Scientist: The target is an archaeal pyruvate formate-lyase activating enzyme, or possibly one domain of it: MQKDISMYSMRFLAIDVGMGTQDILLYDSRQNIENCVKMVLPSQTRIIAHQVADATRSKQDIVLVGETMGGGPSTGAVKRHIEAGLTVYATEKAALTLNDDLDKVKEMGVVMINEDEEHELNAARIRMCDVDKQALEKALSFFGVKFPDKFAVAVQDHGYSPDTSNRIFRFDYFRRIIEAGGTLDSFVYKGNIPDRFTRMKAVERTLPGALLMDTGFAAIRGALLDEAASYPCLVVNIGNGHTLASVVDGKKLLSLFEHHTHQMTTAGLDDYLKRLCEGTLGFREIFDAGGHGCYVGEAVGLENLGSILVTGPNRSIMRRSALGVRFAAPFGDMMLTGCFGLMDAYLNYARN

The starting minibinder is: DDEEELKEEYLSSDFTKDLLKRFEDDYEESGYKKVSEKERFDKDLNALIAVATYRNEKTGKERTYLYAYLSPSDLDDVVVFRFQIS

Where do they meet?

Colleague: The binder's fourth strand pairs with the target strand carrying K38 and V40. Its second helix runs from target P42 toward M335 and R315, while its sheet covers target F142 and F143. All structures and outcomes here are computed, not measured.

Scientist: What do the binder substitutions F15Q and S30P do?

Colleague: F15 rests against target T21, L41, P42 and R46; S30 grazes target M334. The mutant ranks far worse and has no reliable placement. Losing the ring or putting proline in a helix could each be responsible.

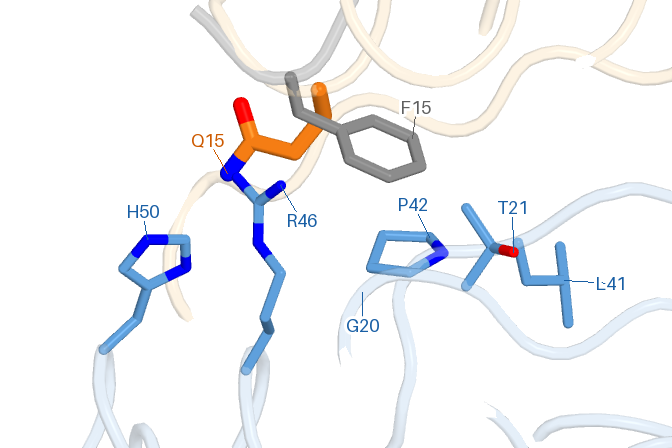
F15Q near target T21, L41 and P42, with the old side chain gray, the new one orange and target residues blue. Only one of the repeated predictions is pictured each time, with dashes for its possible hydrogen bonds; the discussion ignores those that don't recur across predictions.

Scientist: And D74N?

Colleague: D74, in a loop, has no lasting target contact. The ranking is essentially unchanged. N74 finds no partner either, so the charge seems unimportant.

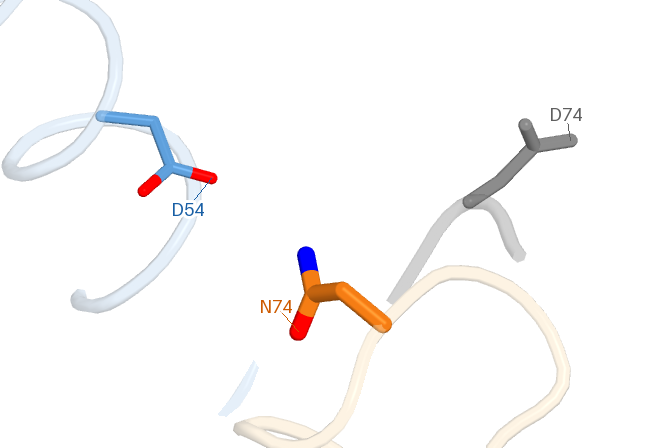
D74N beside target D54.

Scientist: What about L70K?

Colleague: L70, on the third strand, touches target F142 and F143. The modelled interface improves, making this the parent sequence. K70 has no stable contact, and the binder shifts, moving its F15 from target T21, L41 and P42 to G20. These contacts don't explain the gain.

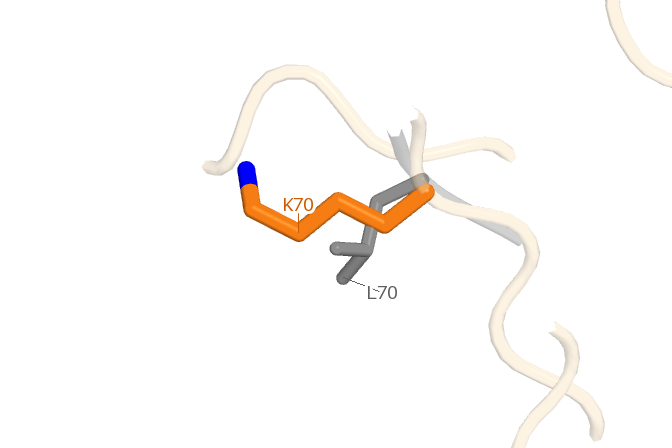
L70K, with no target residue close enough to draw.

Scientist: How about D26S, L45N and R82Y?

Colleague: D26 forms a salt bridge with target R315 and contacts M334 and M335. L45 has no regular partner, and R82 pairs with the target backbone at V40. This mutant ranks better and is carried forward. In another shift, binder F15 regains its earlier partners. Y82 pairs with target K38, leans on L336 and hydrogen-bonds to D333; N45 reaches target F142, while S26 makes little contact. Tyrosine may anchor the strand, but no substitution is isolated.

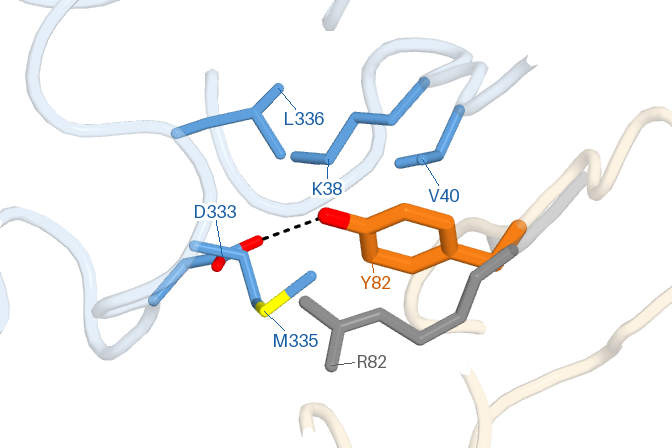
R82Y among target K38, V40, D333 and L336.

Scientist: Suppose we combine R63S, K70R and F81H?

Colleague: R63 hydrogen-bonds to the backbone of target G332, K70 now touches target F142, and F81 nestles among target M39, A139, L140 and F143. The modelled interface deteriorates. S63 loses its contact, R70 bonds to target A139's backbone, and H81 keeps only target M39 and F143. Histidine may be too polar for that pocket.

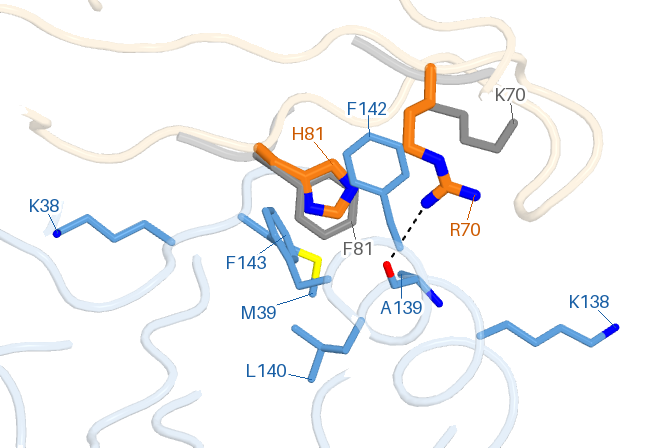
F81H and K70R near target M39, A139, F142 and F143.

Scientist: What happens with R22E, F23H and F81L?

Colleague: R22 and F23 both lie on target M335, and F81 fills its pocket. The mutant ranks about level, so the parent sequence stays. E22 and H23 keep that contact, E22 adds a salt bridge to target R315, and L81 touches target V37 and F143. Leucine plausibly preserves enough nonpolar bulk.

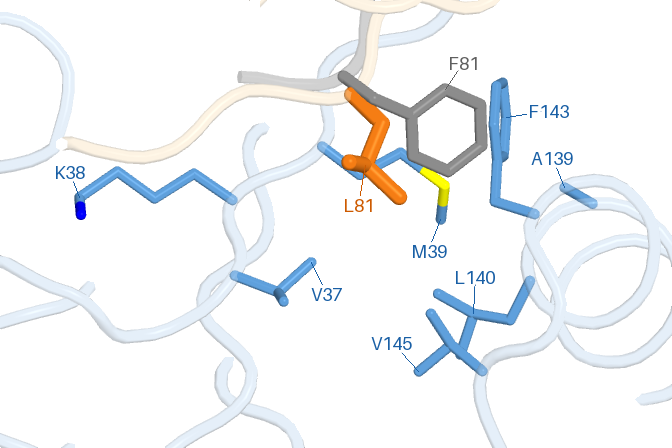
F81L near target V37, M39 and F143.

Scientist: And F15Y, L19Q and R63Y?

Colleague: F15 covers the patch around target P42, L19 touches target V40, and R63 bonds to target G332. This is a much poorer predicted binder, with no dependable arrangement on the target. Polar groups on the helix's nonpolar face may be the trouble, though Y63 could contribute.

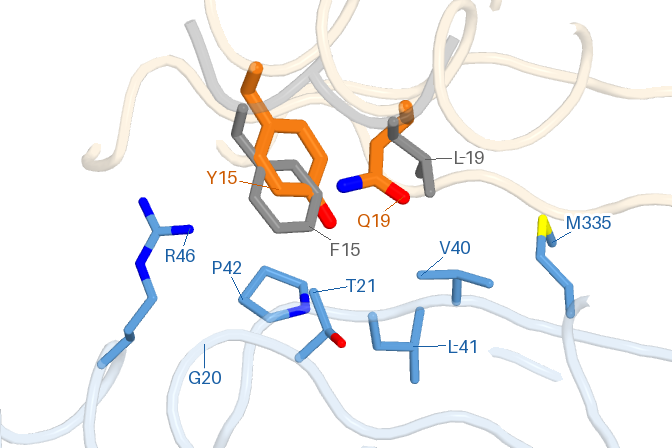
F15Y and L19Q near target T21, V40, L41 and P42.

Scientist: What does F81S do alone?

Colleague: F81 spans target M39, A139, L140 and F143. Replacing it is expected to hurt greatly. S81 reaches only target F143, and binder Q84 loses its backbone bonds to target E34 and N35. An emptied pocket probably loosens the strand.

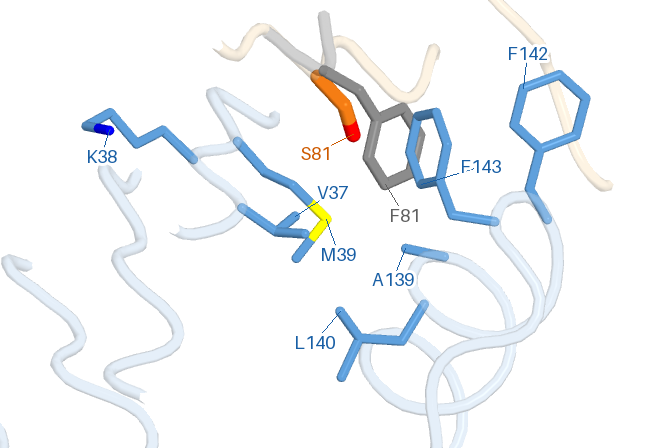
F81S near target M39, A139, L140 and F143.

Scientist: What about A68L, L75V and Y82F?

Colleague: A68 touches target F143, and L75 target I47. Y82 pairs with target K38 and bonds to D333. The modelled interface deteriorates sharply. L68 adds target F142 and V75 moves to target H50, but F82 loses both the pairing and the D333 bond. The missing hydroxyl is a suspect, as is crowding by leucine.

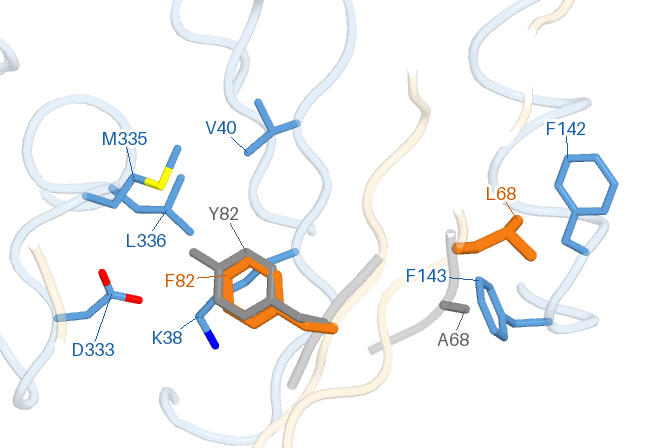
Y82F and A68L with target K38, F142, F143 and D333.

Scientist: How do D77F and V79A fare?

Colleague: In the loop before the fourth strand, D77 touches target P42 and forms a salt bridge with R46; V79 touches target L41. The mutant is a better predicted binder and becomes the parent sequence. F77 stays on target P42, A79 makes only slight contact, and binder F15 gains target V40. Covering nonpolar surface may outweigh an exposed salt bridge.

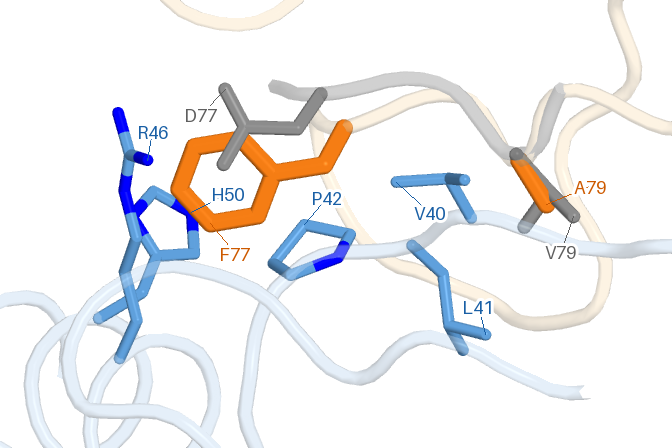
D77F and V79A near target L41, P42 and R46.

Scientist: And S30M, V78P and F83R?

Colleague: S30 only brushes target A329 and M334, V78 skims target V40 to P42, and F83 lies on target V37. Together the substitutions are expected to help, and all are kept. M30 settles against target A329, G332 and M334, and P78 against target P42. R83 retains target V37 and bonds to N35's backbone. Any of these closer fits could account for the gain.

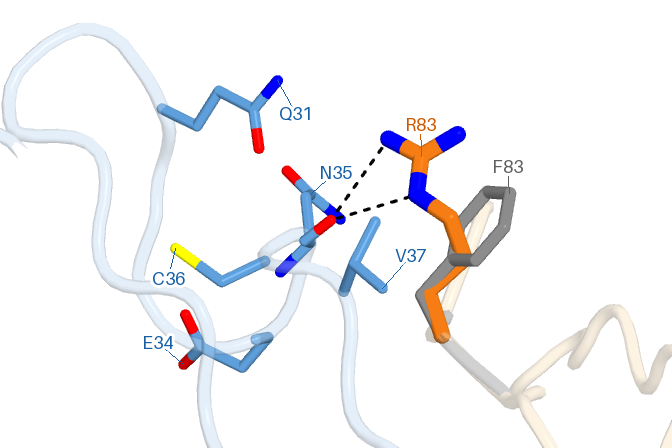
F83R near target N35 and V37.

Scientist: What comes of E29M, R63K and A68G?

Colleague: E29 forms salt bridges with target R315 and R319 and touches F327 and M334. R63 bonds to target G332, and A68 meets target F142. The modelled interface holds steady, and the parent sequence stands. M29 lies against all of E29's partners, perhaps replacing charge pairing with packing, while K63 and G68 largely lose contact.

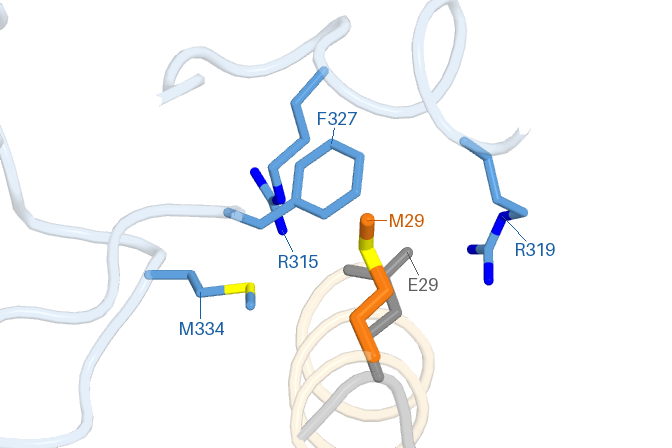
E29M among target R315, R319, F327 and M334.

Scientist: How about E29Q, F81M and I85V?

Colleague: E29 holds those arginines, F81 occupies its pocket, and I85 grazes target N35. The ranking hardly moves, so nothing is adopted. Q29 hydrogen-bonds to target R315, and V85 remains peripheral. M81 touches only target F143, just as serine does, so contacts don't explain the difference; its nonpolar bulk might.

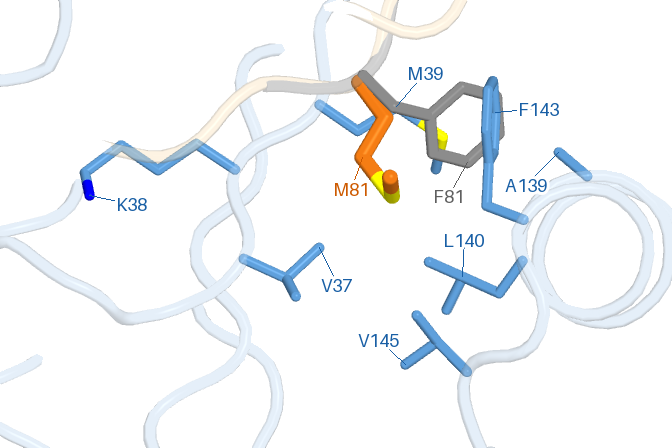
F81M near target M39, L140 and F143.

Scientist: And L19V, R22F and R63Q?

Colleague: L19 touches target V40, R22 target M335, and R63 target G332. This is a comparable predicted binder and is not carried forward. V19 keeps its contact, Q63 loses its own, and F22 spreads over target P313, R315, M334 and M335. Small packing losses at binder E29, A79 and F81 may offset that.

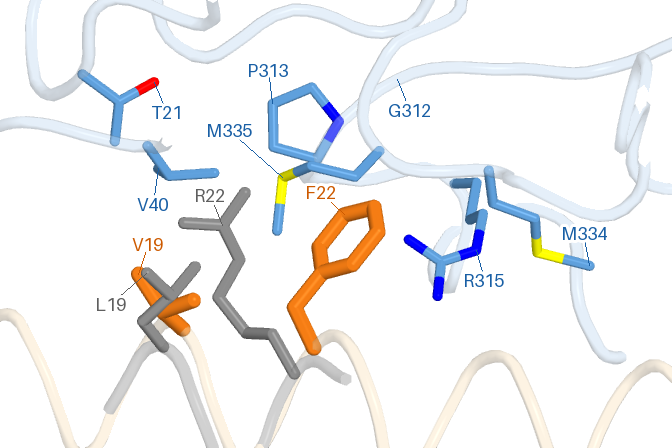
R22F and L19V near target V40, P313, R315 and M335.

Scientist: Which design is best overall?

Colleague: The one carrying D26S, S30M, L45N, L70K, D77F, V78P, V79A, R82Y and F83R. It ranks far better than the start, with a confidently predicted interface: DDEEELKEEYLSSDFTKDLLKRFEDSYEEMGYKKVSEKERFDKDNNALIAVATYRNEKTGKERTYLYAYKSPSDLDFPAVFYRQIS

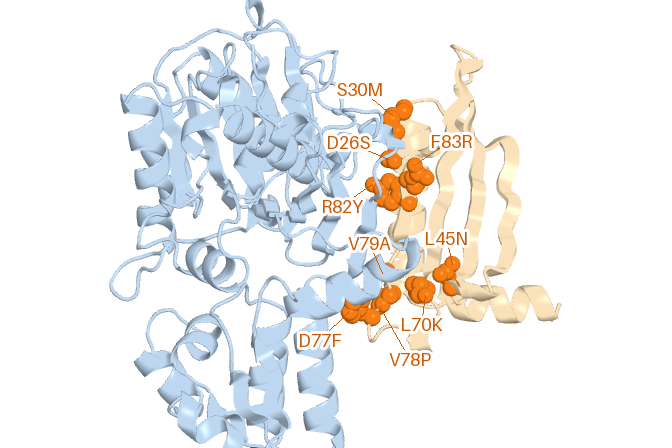
The final complex, with the target pale blue, the binder pale orange and side chains that differ from the start as orange spheres.

Scientist: What does this target want from a binder?

Colleague: The predictions favor a strand paired along target K38 to V40, with a large nonpolar residue at binder position 81 and tyrosine at 82 reaching target D333. On the helix they favor F15 and a nonpolar residue at 19, covering target V40 to P42. Binder M30, F77, P78 and R83 belong to improved mutants, though only position 81 among these anchors has a substitution tested alone. Binder positions 22, 29 and 63 appear flexible, and their charges dispensable. Avoid a small polar residue at 81, and be wary of polar groups at 15 and 19, proline within the helix, or removing Y82's hydroxyl.